The binder, an antibody Fv, covers a mostly helical surface of a NIPSNAP domain-containing protein from Pseudomonadota, where nonpolar side chains lie among acidic and basic ones. Every structure here, and every gain, loss or tie, is a computational estimate rather than a measurement.

Target sequence: MIVEERIYDLRPNGAREFAQHFEREGIAIQRPVLGRLIGYFYTDIGPLNQVVHLWGYEDLEDRARRRAILLAMPEWQEYVRKNIQPLLVRMQNKILLPMSFSPPLPPLWQPEDEHARR

Starting Fv: VH: EVKLDETGGGLVQPGRPMKLSCVASGFTISEIGVNWVRQSPEKGLEWVAQILLGYGGGETYYSDSVKGRFTISRDDSKSSVYLQMNNLRVEDMGIYYCTGFLDGKFYWGQGTSVTVSS VL: DVVMTQTPLSLPVSLGDQASISCRSSQSLDPIIAIILLRWYLQKPGQSPKVLIYKASNRLSGVPDRFSGSGSGTDFTLKISRVEAEDLGVYFCSQQLAFTETFGGGTKLEIK

A model of the two together, with the target as the first chain:
Amino acid sequence: MIVEERIYDLRPNGAREFAQHFEREGIAIQRPVLGRLIGYFYTDIGPLNQVVHLWGYEDLEDRARRRAILLAMPEWQEYVRKNIQPLLVRMQNKILLPMSFSPPLPPLWQPEDEHARR
Amino acid sequence: EVKLDETGGGLVQPGRPMKLSCVASGFTISEIGVNWVRQSPEKGLEWVAQILLGYGGGETYYSDSVKGRFTISRDDSKSSVYLQMNNLRVEDMGIYYCTGFLDGKFYWGQGTSVTVSS
Amino acid sequence: DVVMTQTPLSLPVSLGDQASISCRSSQSLDPIIAIILLRWYLQKPGQSPKVLIYKASNRLSGVPDRFSGSGSGTDFTLKISRVEAEDLGVYFCSQQLAFTETFGGGTKLEIK
Repeated sequence: MIVEERIYDLRPNGAREFAQHFEREGIAIQRPVLGRLIGYFYTDIGPLNQVVHLWGYEDLEDRARRRAILLAMPEWQEYVRKNIQPLLVRMQNKILLPMSFSPPLPPLWQPEDEHARR
Repeated sequence: EVKLDETGGGLVQPGRPMKLSCVASGFTISEIGVNWVRQSPEKGLEWVAQILLGYGGGETYYSDSVKGRFTISRDDSKSSVYLQMNNLRVEDMGIYYCTGFLDGKFYWGQGTSVTVSS
Repeated sequence: DVVMTQTPLSLPVSLGDQASISCRSSQSLDPIIAIILLRWYLQKPGQSPKVLIYKASNRLSGVPDRFSGSGSGTDFTLKISRVEAEDLGVYFCSQQLAFTETFGGGTKLEIK
């Protein structure tokens, strides 16, 4: 298991707008594809106007495969153009390894209505 | 009002080049990902190439059948996407469509015909 | 590449009939992610293809509710509950698990 930390520096007051768009639209596109959202945060103290989000993957191949699917989706391309790109100043990421005492990563996300798909 | 238009098709001999253009009306083409898809009686619909809307610029992707021969590009000053087709083969013959996704809708142009014949 | 196989190749109907079109993929479209990236298109004569359904079952805005998509894994179906004259043409399915979209060979819906 690996963890990717993604750090977005946003325009002043961009974190609230980013969060509103993501809650309304972005999470429904991104989470079913990437699978393991660990957390989505913004800064209160320190470097202001920053969003930090963490994703779990089995390995780098799993990450590459899931991200290729996401980046190819027209809905995601449009979401990024409308709701991320205008706010985004800079992106950074890190690939992290969990230490043995870290809490377990969340399971792959499943729709609540899983029973209806059978 | 909102549409994509392809131009540049016609008759070409095997081994020769041809350049197709995709022009947007009613929106800005520079802000969307654009695909080329071709249609022939023998192969049906076949994805050819894509230029993405990337954070640092548009990444390009090609089907294996055209990789190394075709180049997709954009010129934002002309609101256009291009498909440069080099070393054309008979199997490249067909109707070429440019496609995009905007405001929850998929757009296809009317198509431009490419005939490869000696 | 993921091969998409459509049946039948031609589907003659009378207006008002129910129509059913099958699409089968050479590999499962939902083994990794919790959504199915499968689309259905209609191409009328002399026109470019238009998307009717995306994500296997979601109708685009303006598509009549007589169109419905279903399926999972490798087997997918488009149903038209009551065929109208404007529904005639060639139907295609496609998948896009990555940047490469692959299409079925098409099903021609035509009058008997």

Heavy- and light-chain residues carry the prefixes H: and L:, target residues carry none, and numbering is sequential along each chain. Initially, the heavy chain lies against P74, E75, E78, V80, R81, K82 and M91. CDR-L1 covers P32, V33, R65, R66, I69, M73 and W109, while CDR-L3 meets A68, L71 and A72.

H:L102H + L:A34Y leaves predicted affinity about unchanged, and the starting design is kept. H:H102 only grazes E78 and R81, as the leucine did. L:Y34 reaches Q110 and P111 but gives up packing and a backbone hydrogen bond with P32, and L:I35 leaves V33 and M73. The gains and losses may cancel.

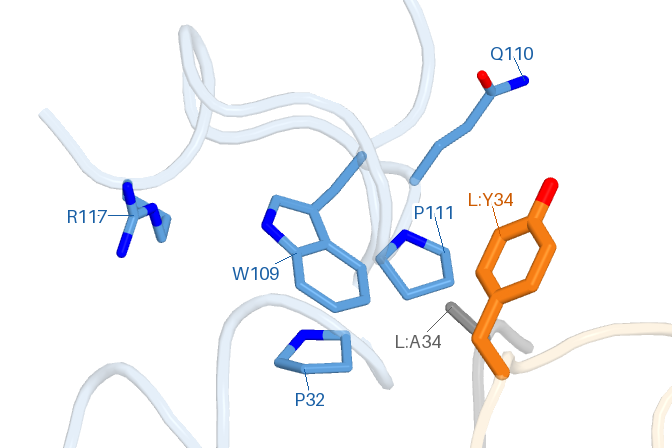
L:A34Y near P32, W109, Q110 and P111, with the old side chain gray, the new one orange and target residues blue. Each close-up shows one of several predicted models, with close polar atoms joined by dashes; a bond that most other predictions lack is treated as absent in the text.

L:A34M + L:F99M is predicted to diminish binding sharply. No reliable pose emerges, so the cause is uncertain, although flexible methionine may poorly replace the L:F99 ring against A68, L71 and A72.

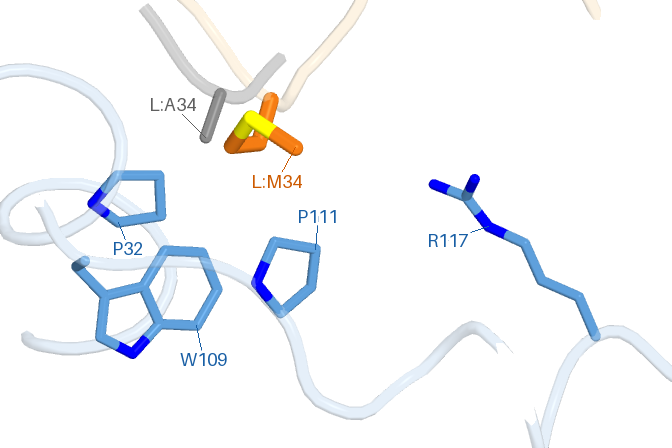
L:A34M beside P32, W109 and P111.

H:Y55V + H:G104K outperforms the starting design in silico and becomes the best design so far. H:V55 loses the tyrosine's packing on V80 and M91, H:F106 leaves P74, and H:K104 retains the backbone hydrogen bond to E78. These contacts do not explain the gain, though a positive charge may suit the nearby glutamates.

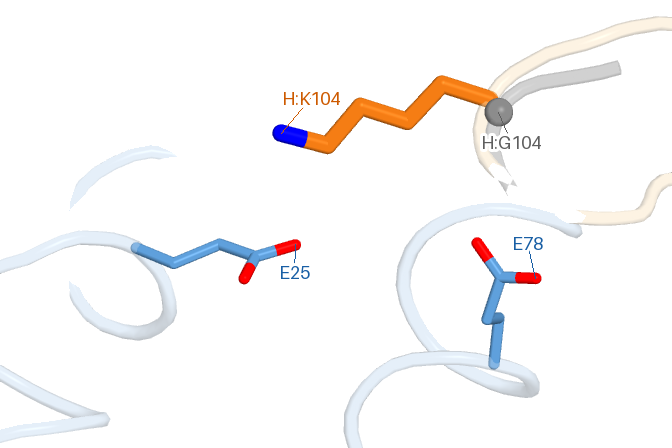
H:G104K with E25 and E78.

With H:F101R + L:L97D, predicted affinity decreases steeply and the complex cannot be modelled with confidence. Both substitutions put charges in place of hydrophobic side chains, one of which, H:F101, packed against P74, E75 and E78.

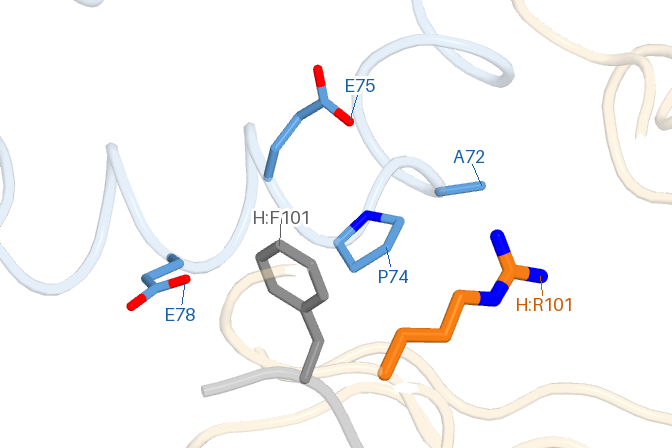
H:F101R near P74, E75 and E78.

H:L53I + H:F101L + H:L102F is expected to be a much weaker binder, also without a dependable pose. It removes the H:F101 ring and reshapes the side chain resting on R81, but the individual effects cannot be separated.

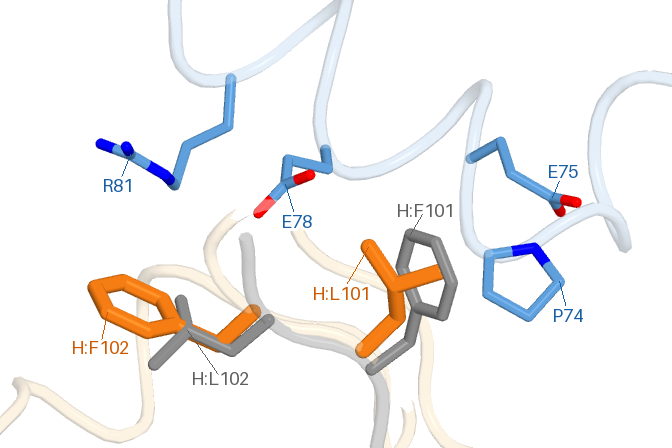
H:F101L + H:L102F beside P74, E75, E78 and R81.

H:F101L + L:L37G + L:R39K underperforms in silico. The smaller H:L101 holds P74 but no longer reaches E75 or E78, L:G37 loses M73, and L:K39 lacks the arginine's marginal contact with P74. The pose shifts, and a new salt bridge from L:D30 to R66 apparently fails to offset the lost packing.

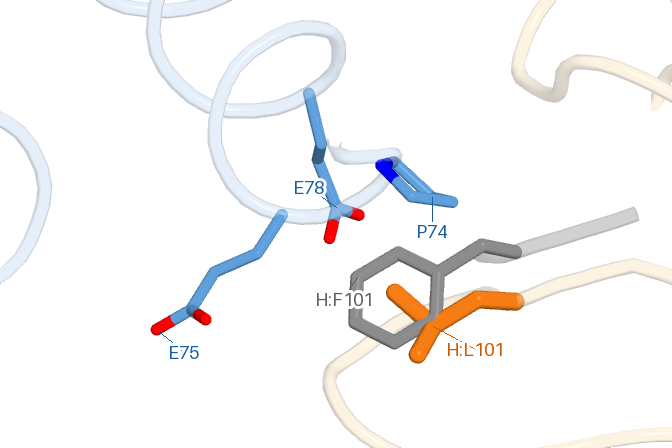
H:F101L with P74, E75 and E78.

For H:F101L + L:L97M, predicted affinity decreases greatly, and no convincing pose is found. Every design with H:L101 has fared worse, suggesting that the ring matters, although the leucine is never tested alone.

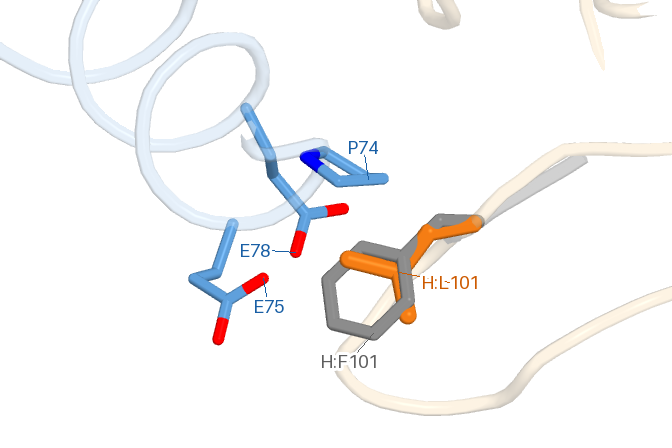
H:F101L against P74, E75 and E78.

H:G33A + L:L97G is predicted to boost binding substantially, and both substitutions are carried forward. Neither residue does more than brush the target, H:A33 at Q77 and L:G97 at A72. Elsewhere, salt bridges form from H:E31 to R81 and from L:D30 to R66, and H:L53 packs on Q77, while L:I32 and L:A34 lose backbone hydrogen bonds. Removing the leucine may let the light chain settle differently, though the alanine could also contribute.

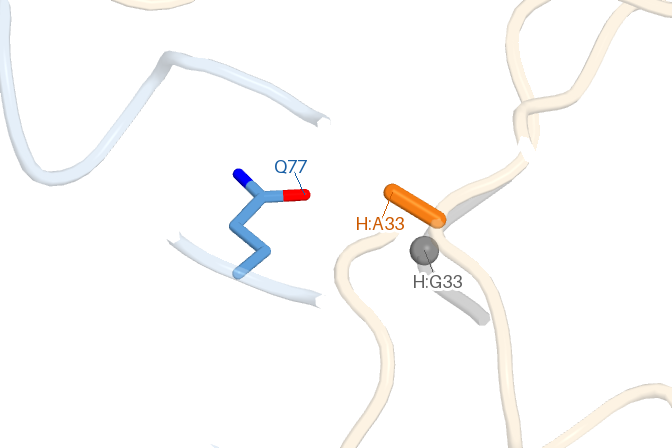
H:G33A next to Q77.

Predicted affinity increases with H:E31D + H:V55I + L:L60E, which becomes the best design so far. H:D31 preserves the glutamate's salt bridge, backbone hydrogen bond and packing with R81, and L:E60 stays off the target. The longer H:I55 packs on R81 and Q85, where valine made no stable contact, a plausible source of the gain.

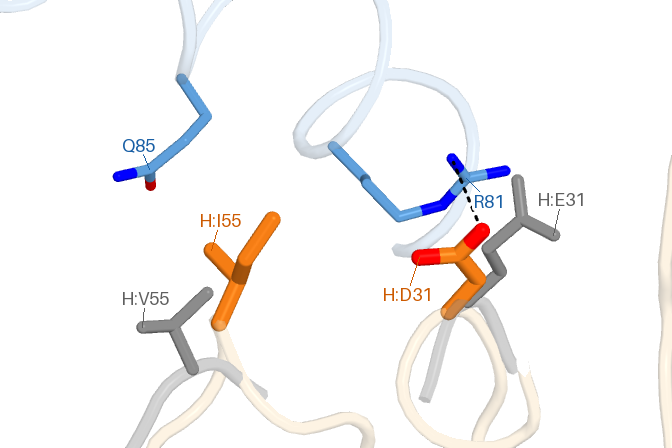
H:E31D + H:V55I with R81 and Q85.

H:A33Y + L:I33M is expected to be a weaker binder. H:Y33 adds packing on P74 and Q77, and L:M33 trades I69 for V33. However, H:D31 loses its backbone hydrogen bond to R81 and H:I55 leaves Q85, perhaps because the bulky tyrosine displaces these loops.

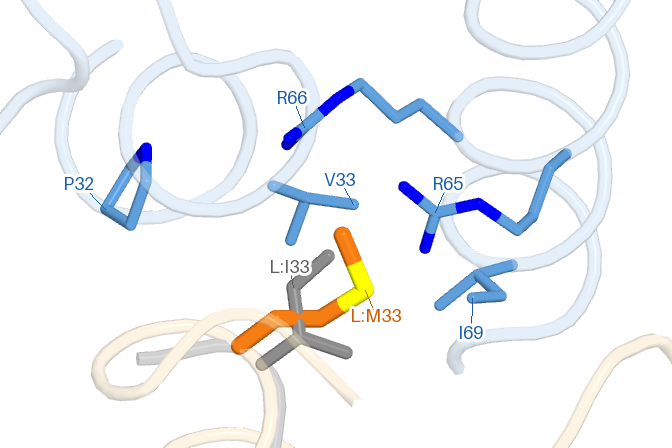
L:I33M among V33, R66 and I69.

H:L102I + L:I36T + L:L37F underperforms in silico by a wide margin. H:I102 remains peripheral, and L:F37 adds M73 to its I69 contact, but the smaller, polar L:T36 loses P32. L:I32 also leaves P111 and L:I33 leaves R66, suggesting a looser fit of CDR-L1.

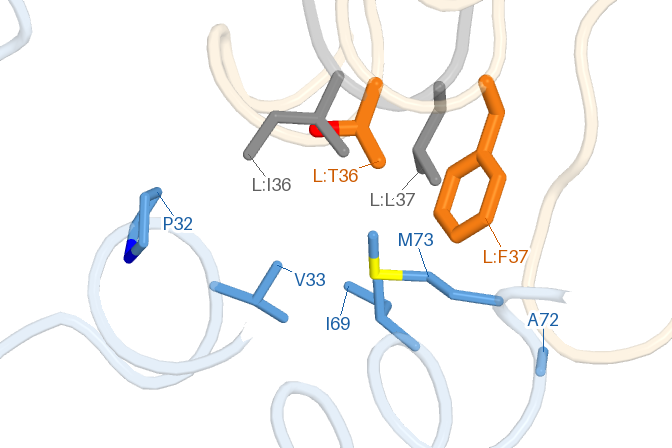
L:I36T + L:L37F near P32, I69 and M73.

L:Q96L + L:G97V is predicted to diminish binding markedly. L:L96 gives up the glutamine's packing on M73, and L:V97 makes no lasting contact. CDR-L1 regains its earlier backbone hydrogen bonds but loses the L:D30 salt bridge to R66 and the packing of L:I32 on P32 and W109. A side chain at L:97 may obstruct the preferred arrangement.

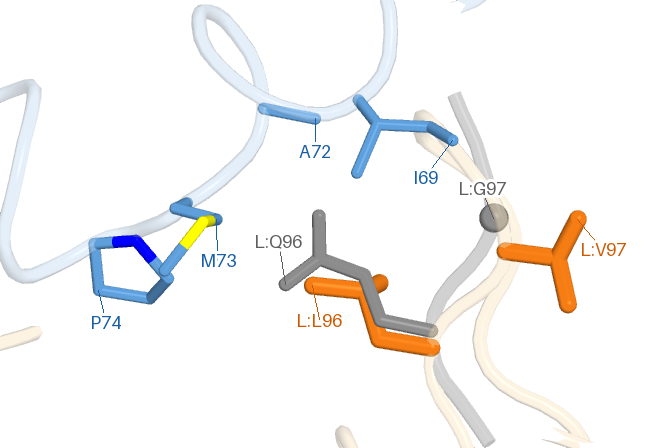
L:Q96L + L:G97V beside I69, A72, M73 and P74.

H:L53V + H:K104R + L:F99Y is expected to be a far weaker binder. The shorter H:V53 reaches neither Q77 nor R81. H:R104 keeps the backbone bond to E78 but lacks the salt bridge that the lysine makes with E25 in the best design so far. L:Y99 adds A68, yet CDR-L1 slips in the same way with L:G97 still present, so even conservative substitutions seem able to unsettle it.

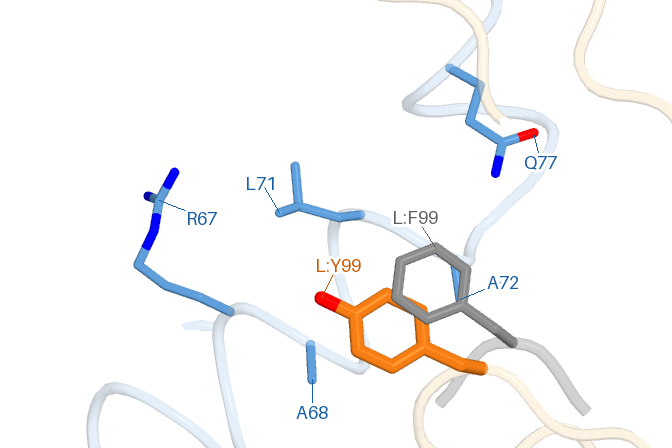
L:F99Y with A68, L71 and A72.

Predicted affinity decreases sharply with H:D103Y + L:G97M. H:Y103 retains the backbone hydrogen bond to E78 and sheds both the K82 salt bridge and an unfavorable like-charge approach to E78. L:M97 merely skims I69, while L:D30 and L:I32 lose the same contacts again, consistent with a preference for glycine at L:97.

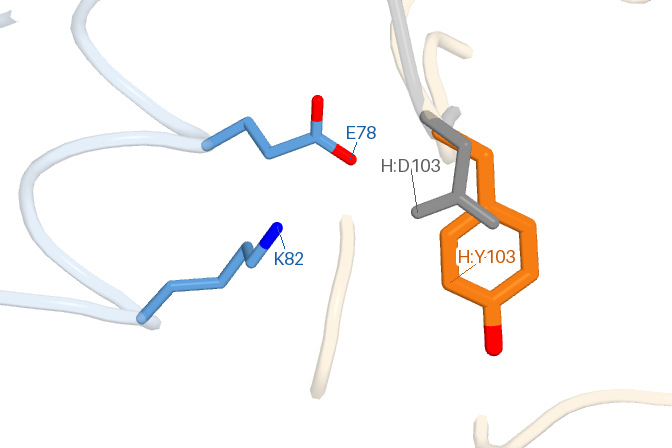
H:D103Y near E78 and K82.

H:F101Y + H:D103W performs about equally in silico and is not adopted. H:Y101 preserves the ring's packing on P74, E75 and E78, and H:W103 keeps the backbone bond. Losing the K82 salt bridge may be balanced by relief of the repulsion with E78. This tolerance points toward L:G97M as the costlier part of the preceding design.

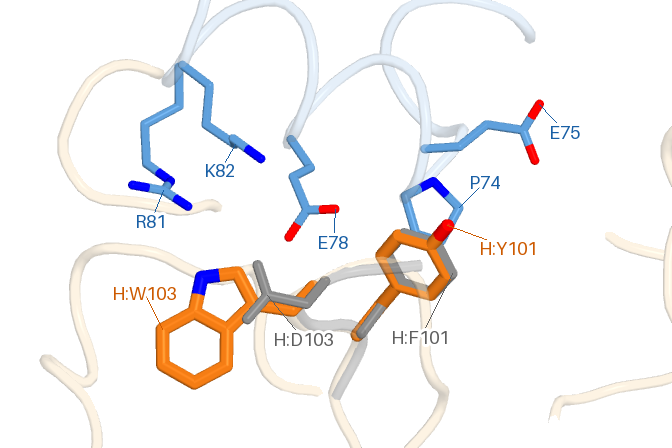
H:F101Y + H:D103W with P74, E75, E78 and K82.

H:D31W + L:I33V + L:Q96V strongly underperforms in silico. H:W31 still packs on R81 and hydrogen-bonds to it through the backbone, but cannot form the salt bridge. The shorter L:V33 loses R66, and L:V96 loses M73. Any of these losses could contribute.

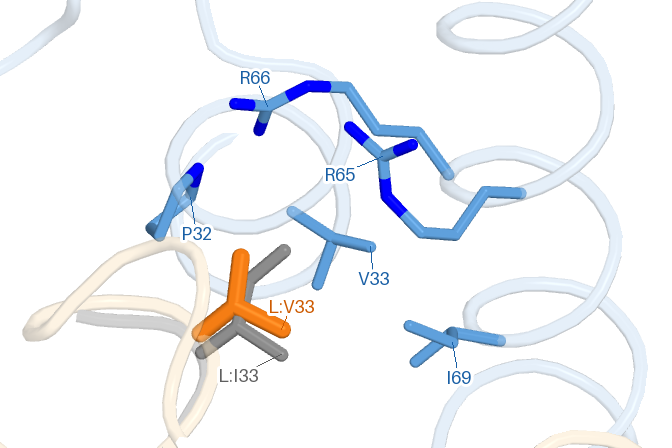
L:I33V beside R66 and I69.

H:D103P + L:Y54K is predicted to diminish binding severely. Proline has no backbone NH, and H:P103 loses the hydrogen bond to E78 that tyrosine and tryptophan both kept, along with the K82 salt bridge. That bond may be the important feature, though L:K54 also replaces a framework tyrosine that lightly touched E75.

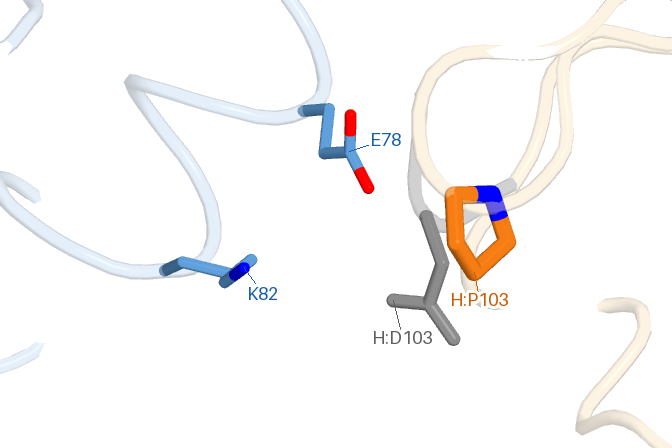
H:D103P near E78 and K82.

The best design overall carries H:E31D + H:G33A + H:Y55I + H:G104K + L:L60E + L:L97G. It has a confidently modelled interface and is expected to be a much stronger binder than the starting Fv.

Final Fv: VH: EVKLDETGGGLVQPGRPMKLSCVASGFTISDIAVNWVRQSPEKGLEWVAQILLGIGGGETYYSDSVKGRFTISRDDSKSSVYLQMNNLRVEDMGIYYCTGFLDKKFYWGQGTSVTVSS VL: DVVMTQTPLSLPVSLGDQASISCRSSQSLDPIIAIILLRWYLQKPGQSPKVLIYKASNRESGVPDRFSGSGSGTDFTLKISRVEAEDLGVYFCSQQGAFTETFGGGTKLEIK

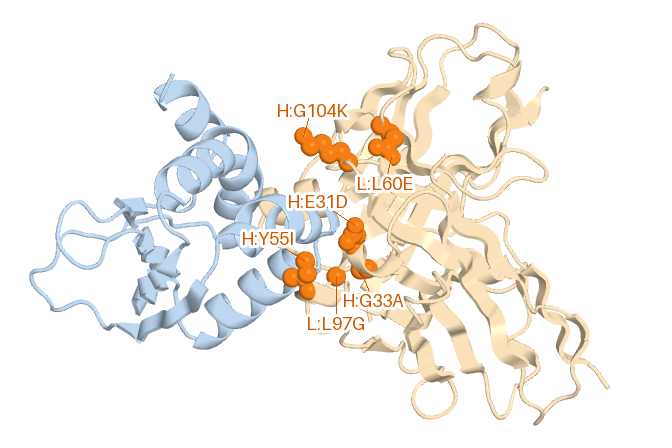
The final complex, with the target pale blue, the binder pale orange and side chains that differ from the start as orange spheres.

On the heavy chain, the predictions favor an acidic residue at H:31 facing R81, with leucine at H:53 and isoleucine at H:55 packing around the same arginine. They favor an aromatic ring at H:101 over P74, E75 and E78, backbone hydrogen bonds to E78 from H:103 and H:104, and lysine at H:104 within reach of E25. The side chain at H:103 appears more negotiable than its backbone.

On the light chain, they favor aspartate at L:30 against R65 and R66, and aliphatic residues at L:32, L:33, L:36 and L:37 across P32, I69, M73 and W109. Glutamine at L:96 rests on M73, glycine suits L:97, and phenylalanine at L:99 covers L71 and A72. Because substitutions were always combined, the cautions are inferences: avoid a nonaromatic H:101, proline at H:103, bulk at H:33 or L:97, and shorter side chains where packing is already established.